# A minibinder for a Lactobacillaceae helix-turn-helix protein

A loop phenylalanine stood out at the target site: the starting binder both packed against it and hydrogen-bonded to its backbone. The target was a DNA-binding helix-turn-helix protein from Lactobacillaceae, and the binder was a three-helix minibinder of 67 residues. All structures and binding effects described here were computed, and none were measured.

Target sequence: MSESLGQYLRSLRNTKHMSMADVREQTNITNSRLSKLENNQITDPSISVICKLSKCYGVDVVNVLNEAGMDIDKSTPFNHTSFLNKEEIDSLQRIIDLLTKERWNNEV

Starting binder: SFLDGVMEGFSEVKDAAARHGLTDLAREMQVFLDLVRARVRAGTTPSERRGFAEIMIYLMNETLKLL

Computed backbone of the complex, before any changes:
Amino acid sequence: MSESLGQYLRSLRNTKHMSMADVREQTNITNSRLSKLENNQITDPSISVICKLSKCYGVDVVNVLNEAGMDIDKSTPFNHTSFLNKEEIDSLQRIIDLLTKERWNNEV
Amino acid sequence: SFLDGVMEGFSEVKDAAARHGLTDLAREMQVFLDLVRARVRAGTTPSERRGFAEIMIYLMNETLKLL
Repeated sequence: MSESLGQYLRSLRNTKHMSMADVREQTNITNSRLSKLENNQITDPSISVICKLSKCYGVDVVNVLNEAGMDIDKSTPFNHTSFLNKEEIDSLQRIIDLLTKERWNNEV
Repeated sequence: SFLDGVMEGFSEVKDAAARHGLTDLAREMQVFLDLVRARVRAGTTPSERRGFAEIMIYLMNETLKLL
């Protein structure tokens, strides 16, 4: 059951018809490290690696993180914002405003 | 650490956004990244680090949908 991340990652690579060398070219992740990840031989994969693989395979990072057991709630990021200072809140708001503006293009 | 990896991924998505012509978004993502880096250098609790990571992951995911 805990090995589903490795199977998921291998499935993604095979669906994209990519070799481990192809992945290395795009991500700088070594063939050895990728093989260990796909065979569930790494118990604590770094988030940087997961993000790089998600981008490489064109999949939702949160789906990959949740396969790794992160249990991330995509719908409620703002429940955890009380720790932010004013500059951080203002910066976050500007990003959200820009994302909201672009989202109009995807209303169907 | 967990947050360090998230920040690295966030930076990569920011760069991709810039290459896709979303330059205002990329610029604001860099501002937020710099603020988080400054806070991490100053010291953060585990709860704060998790909160930053979750916010940044959400933003990366939303940005990737535009690319």

Binder helix 2 lay along the target helix carrying E88, R94 and L98. Helix 3 touched that helix too, and reached the target loop residues I72, P77 and F83, while helix 1 touched target M70. Each variant was made by editing the reference, meaning the best binder design up to that point.

## The I47 patch and the R94 helix of the target

The G9A+L59E variant was predicted to interact more strongly than the starting design. In binder helix 1, G9 had made no lasting contact, whereas A9 rested against target I47 and S48. In helix 3, E59 kept the leucine's contacts with target L92 and I95. Elsewhere, binder E12 gained a hydrogen bond to target S48, and binder N61 met target D60 and bonded to the backbone of V61. Alanine may have filled a small gap and steadied its helix, but neither edit was tested alone. Both were carried forward.

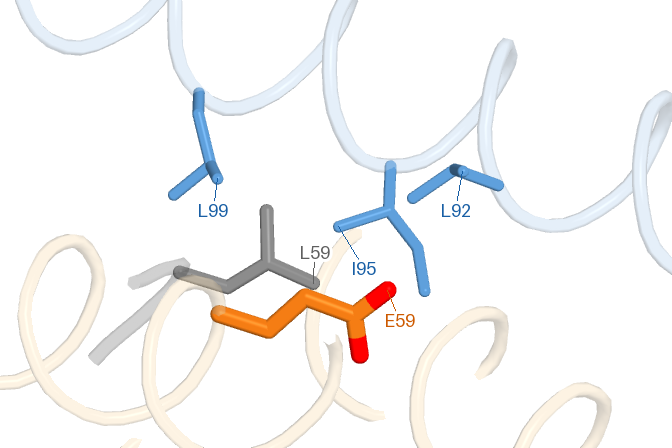
L59E beside target L92, I95 and L99, with the old side chain in gray, the new one in orange and target residues in blue. Each close-up shows one of several predicted models, with close polar atoms joined by dashes; a bond that most other predictions lack is treated as absent in the text.

The A9T variant, built from this reference, was the weaker binder in the prediction. Threonine kept the contacts with target I47 and S48 and also reached C51, while binder M60 lost its own contact with that cysteine. A branched, polar side chain probably suited this helical position less well than a plain methyl group. A9 stayed.

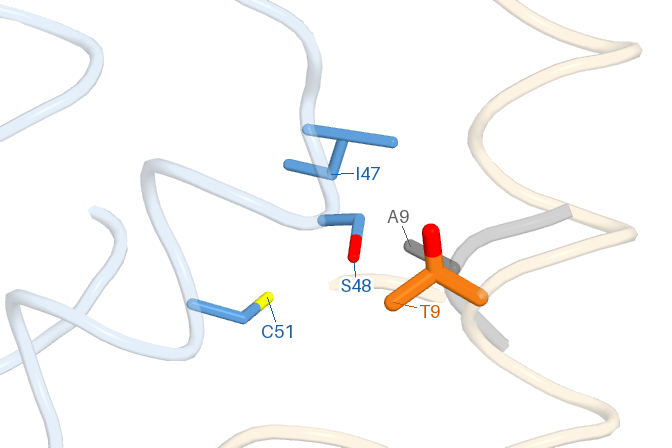
A9T with target I47, S48 and C51.

V31E stabilized the modelled complex. In binder helix 2, valine had only grazed target S91 and R94, while the longer, negatively charged glutamate formed a salt bridge with R94. That pairing apparently outweighed a lost contact between binder Y58 and target F78, and the variant became the reference.

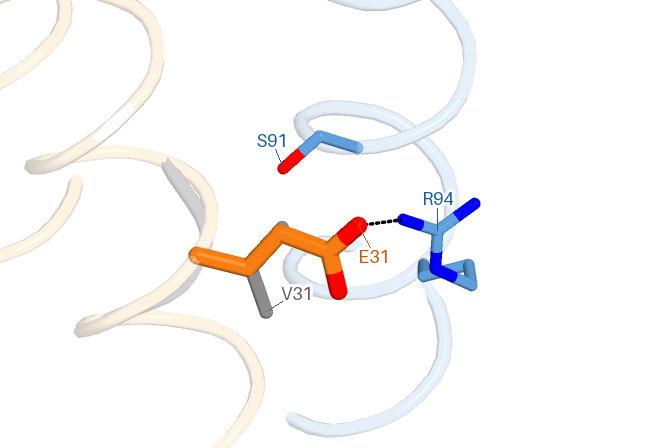
V31E with target S91 and R94.

## The target's I72 loop and I47 patch

The E54K variant was predicted to bind far less tightly than the reference. E54, in binder helix 3, had lain against target I72, but lysine found no steady partner. Binder R50 also lost its hydrogen bond to the backbone of target D71, and helix 2 lost packing with target S91 and I95. Although the target loop carried acidic residues, a positive charge one turn from binder R50 may have disturbed the arginine's hold on it. The edit was dropped.

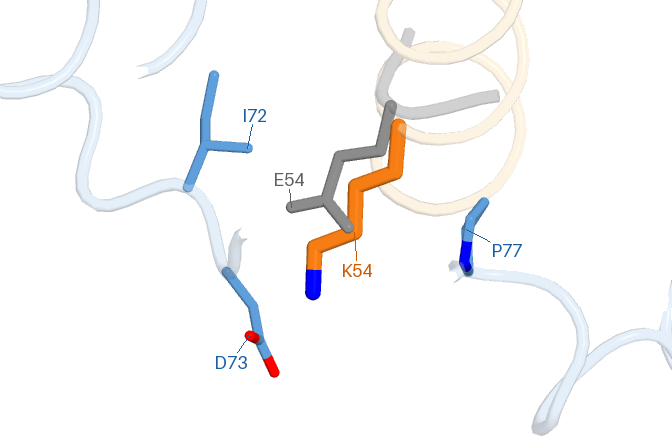
E54K with target I72, D73 and P77.

With E54N, the computed interaction lost strength against the reference. The shorter, neutral asparagine only brushed target I72, and a new contact between binder F2 and that isoleucine did not make up the difference. Taken with the lysine result, this suggested that both the reach and the charge of glutamate were useful. E54 was retained.

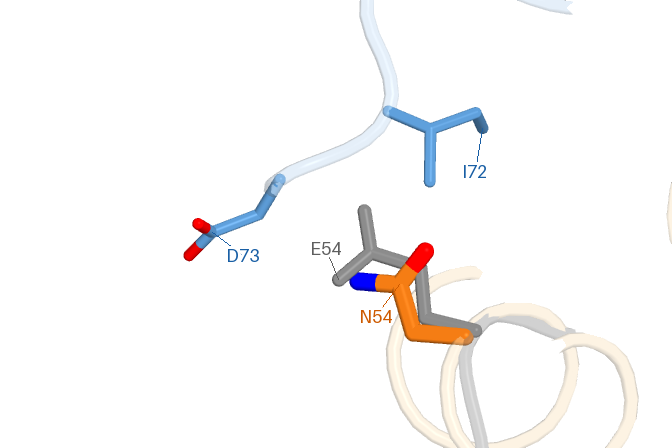
E54N with target I72 and D73.

The A9S variant was modelled as a much weaker binder than the reference. Serine still touched target I47 and exchanged packing against S48 for a hydrogen bond to its backbone. Farther away, binder E28, F32 and N61 lost packing with target I95, S91 and D60, respectively. Serine and threonine both carry a hydroxyl and favor helices less than alanine does, which may explain why both fell behind. The reference kept A9.

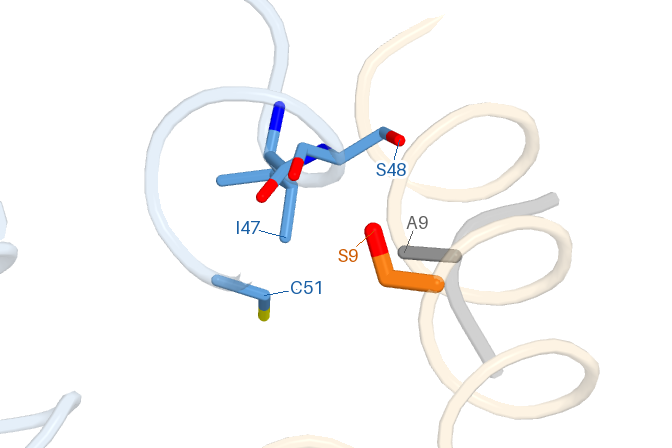
A9S with target I47, S48 and C51.

## The target's R94 helix and the surface from I47 to V61

E31S destabilized the predicted complex. Serine was too short and lacked the charge to keep the salt bridge with target R94, and it made only a glancing contact with S91. Binder E28 also came away from target I95. Since valine and serine both trailed glutamate, the salt bridge was the likely benefit at this position, and E31 stayed.

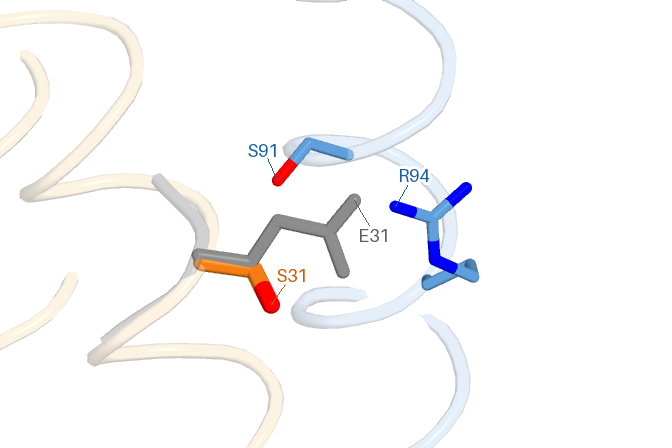
E31S with target S91 and R94.

The N61T variant bound far less tightly than the reference in the prediction. N61, in binder helix 3, had touched target D60 and V61 and hydrogen-bonded to the V61 backbone. Threonine kept only the packing with V61, and the salt bridge from binder K65 to target D60 disappeared. Branching close to the backbone may have kept its hydroxyl from a useful orientation. The edit was not kept.

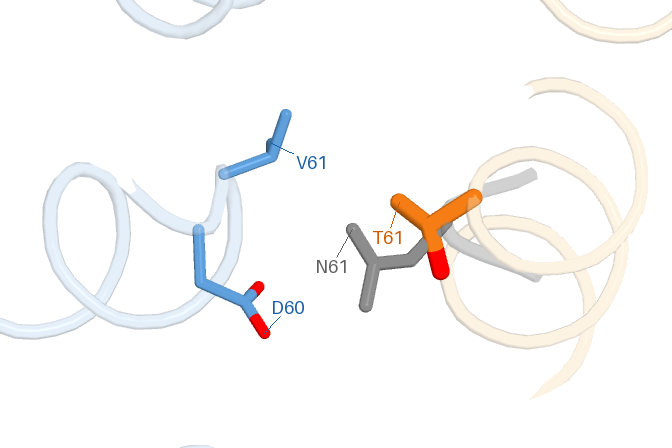
N61T with target D60 and V61.

The interaction made by the F32E variant was computed to be weaker than that of the reference. From binder helix 2, the phenylalanine had covered target S91, L92 and I95, whereas glutamate reached only I95. Binder I55 and E59 lost touch with target L92 as well. A charged side chain was probably a poor substitute for an aromatic ring on this largely nonpolar surface, and F32 remained.

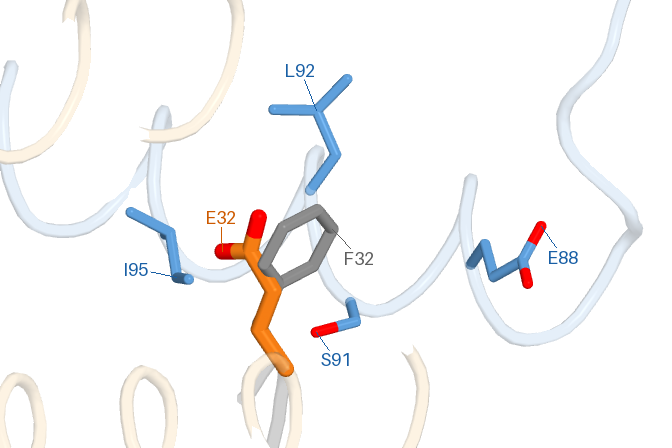
F32E with target E88, S91, L92 and I95.

Built from the same reference, M60I+L66N was predicted to be the stronger binder. Both edits lay in helix 3. I60 touched target C51 as methionine had, while N66 gave up the leucine's contact with target E102 and only skimmed L99. Binder I55 and Y58 gained packing with target F78, and binder L22 lost its contact with target E102. A closer fit at F78 may have helped, though the effects of the two edits could not be separated. Both entered the reference.

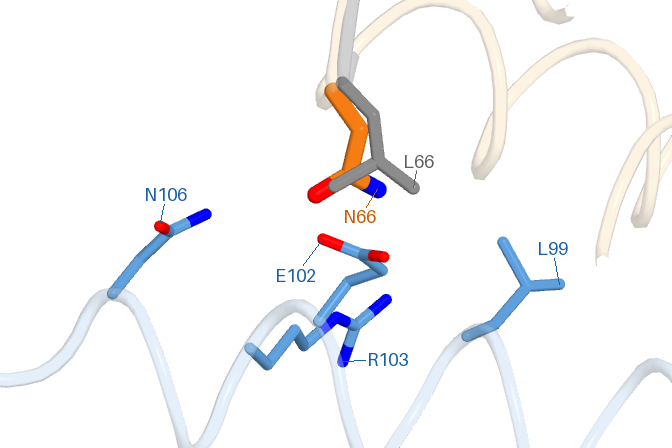
L66N with target L99, E102, R103 and N106.

L35N made the modelled complex less stable. The leucine in binder helix 2 had rested against target E87 and E88, but asparagine made only faint contact with these and with S91. Binder R39 gained packing with target E88 without rescuing the variant. Glutamates have nonpolar stems beneath their charged tips, and leucine probably covered those better. L35 was kept.

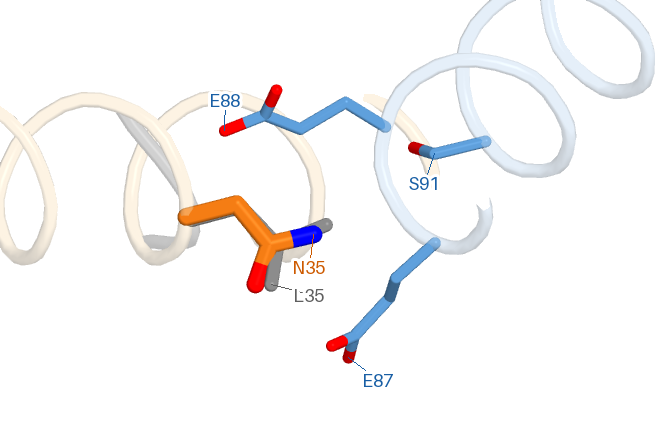
L35N with target E87, E88 and S91.

The V6E+N66E variant was predicted to bind far less tightly than the reference. V6 in binder helix 1 had packed against target I47, and N66 had lightly touched target L99. The variant could not be placed reliably on the target, so its contacts were unknown. A charge beside the nonpolar I47, or repulsion between binder E66 and target E102, might have contributed. Neither edit was carried forward.

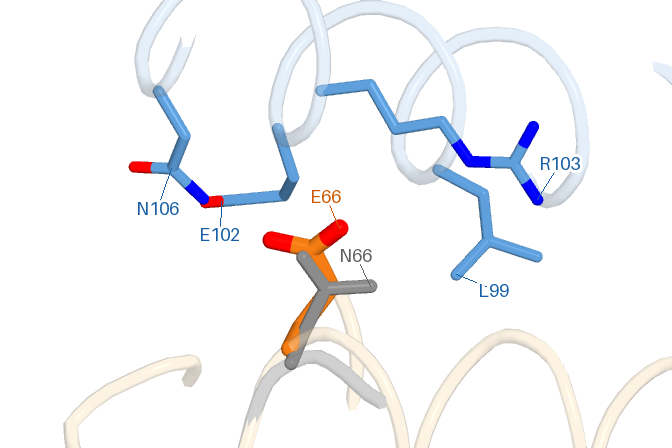
N66E, overlaid on the reference's pose, with target L99, E102, R103 and N106.

## The target surface beneath binder helix 3

With I55L+I60Q, the computed interaction lost a great deal of strength against the reference. Binder I55 had nestled among target F78, L84 and L92, and binder I60 had touched target C51. No dependable binding arrangement emerged for the variant. Either the altered shape at position 55 or the added polarity at position 60 could have spoiled the nonpolar packing, and both isoleucines stayed.

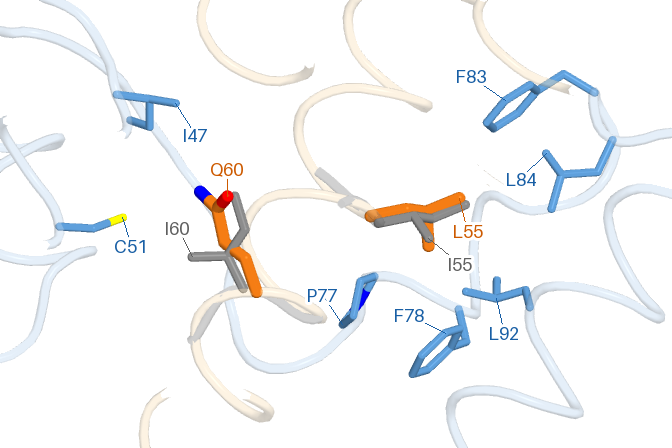
I55L+I60Q with target I47, C51, P77, F78, F83, L84 and L92.

The N61I variant was a far weaker binder than the reference in the prediction. Its position on the target was too uncertain for contacts to be read. An isoleucine side chain cannot replace the asparagine's hydrogen bond to the backbone of target V61, and like threonine it branches at the beta carbon. Both features plausibly counted against it, and it was discarded.

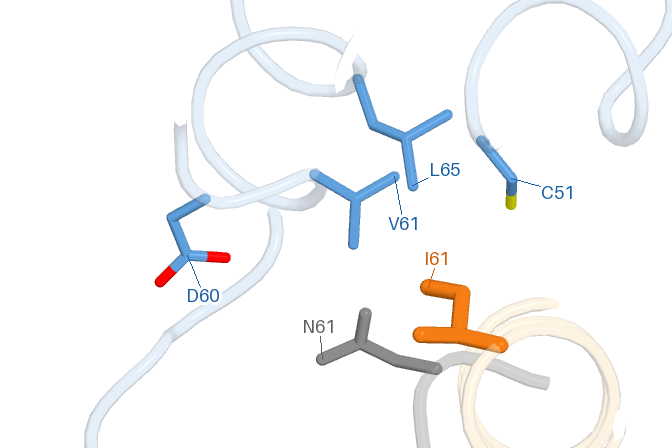
N61I with target C51, D60, V61 and L65.

N61S stabilized the predicted complex. Serine replaced the asparagine's packing and its bond to the target V61 backbone with a hydrogen bond to target D60. Elsewhere, binder F2 reached target I72, binder E54 bonded to the backbone of target D73 despite their like charges, and binder I55 lost contact with target F78. Across the residues tried, position 61 appeared to suit a small hydrogen-bonding side chain without beta branching. This variant became the reference.

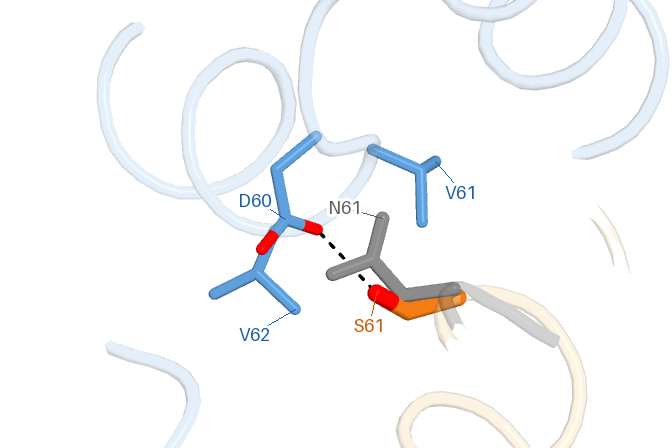
N61S with target D60, V61 and V62.

The E54N+N66L variant was computed to bind less tightly than the reference. Binder E54 had by then packed against target D73 and T76 and hydrogen-bonded to both, whereas N54 merely brushed target I72 and P77. L66 made firmer contact with target E102 and R103 than asparagine had, but binder L25 and I55 lost contact with target L98 and T76, respectively. The result agreed with E54N alone, leaving the effect of N66L unresolved. Both edits were dropped.

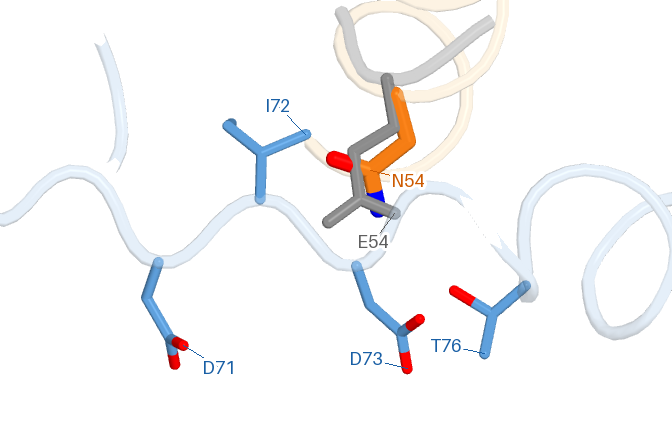
E54N with target D71, I72, D73 and T76.

The predicted interaction of the G5I+E59Q variant fell far below that of the reference. In binder helix 1, I5 packed against target I47, which glycine had scarcely reached. Q59 kept the glutamate's contact with target I95 and added L92. These contacts did not explain the loss, and neither edit could be singled out. The reference stood.

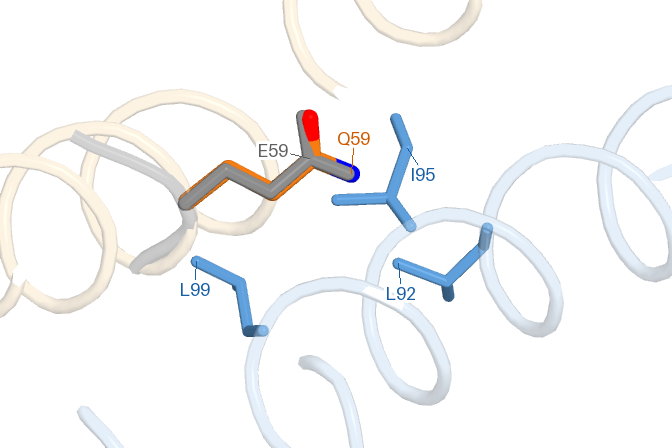
E59Q with target L92, I95 and L99.

## The whole interface

The best design was the N61S variant, which carried G9A+V31E+L59E+M60I+N61S+L66N relative to the start. It was predicted to bind far better than the starting design, and its interface was modelled with confidence.

Final binder: SFLDGVMEAFSEVKDAAARHGLTDLAREMQEFLDLVRARVRAGTTPSERRGFAEIMIYEISETLKNL

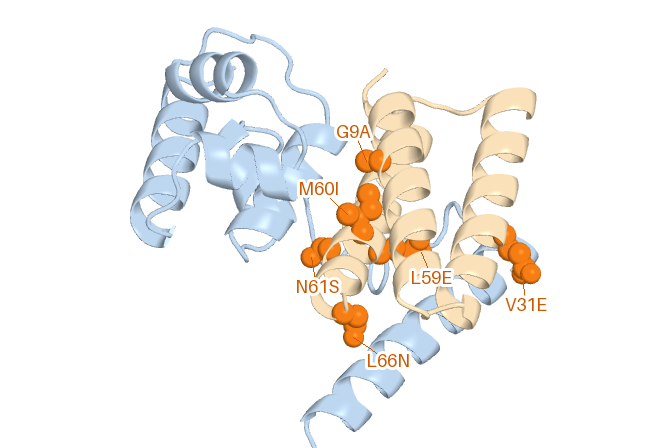
The final complex, with the target in pale blue, the binder in pale orange and the side chains that differ from the start as orange spheres.

The predictions favored a nonpolar center bordered by well-placed polar groups. On binder helix 2, this meant an aromatic ring at position 32 over target L92 and I95, leucine at 35 against target E87 and E88, and glutamate at 31 joining binder E28 in pairing with target R94. On helix 3, they favored glutamate at 54 along the target's I72 to T76 loop and serine at 61 beside target D60. On helix 1, alanine at 9 fitted best against target I47. Binder I55, E59, I60 and N66 also belonged to the best design, but their positions were only tested in paired edits.

The predictions disfavored hydroxyl side chains at binder position 9, beta-branched ones at 61, lysine or asparagine at 54, loss of the acid at 31, and the polar replacements tried at 32 and 35. An added contact or hydrogen bond was not enough in itself to improve predicted binding.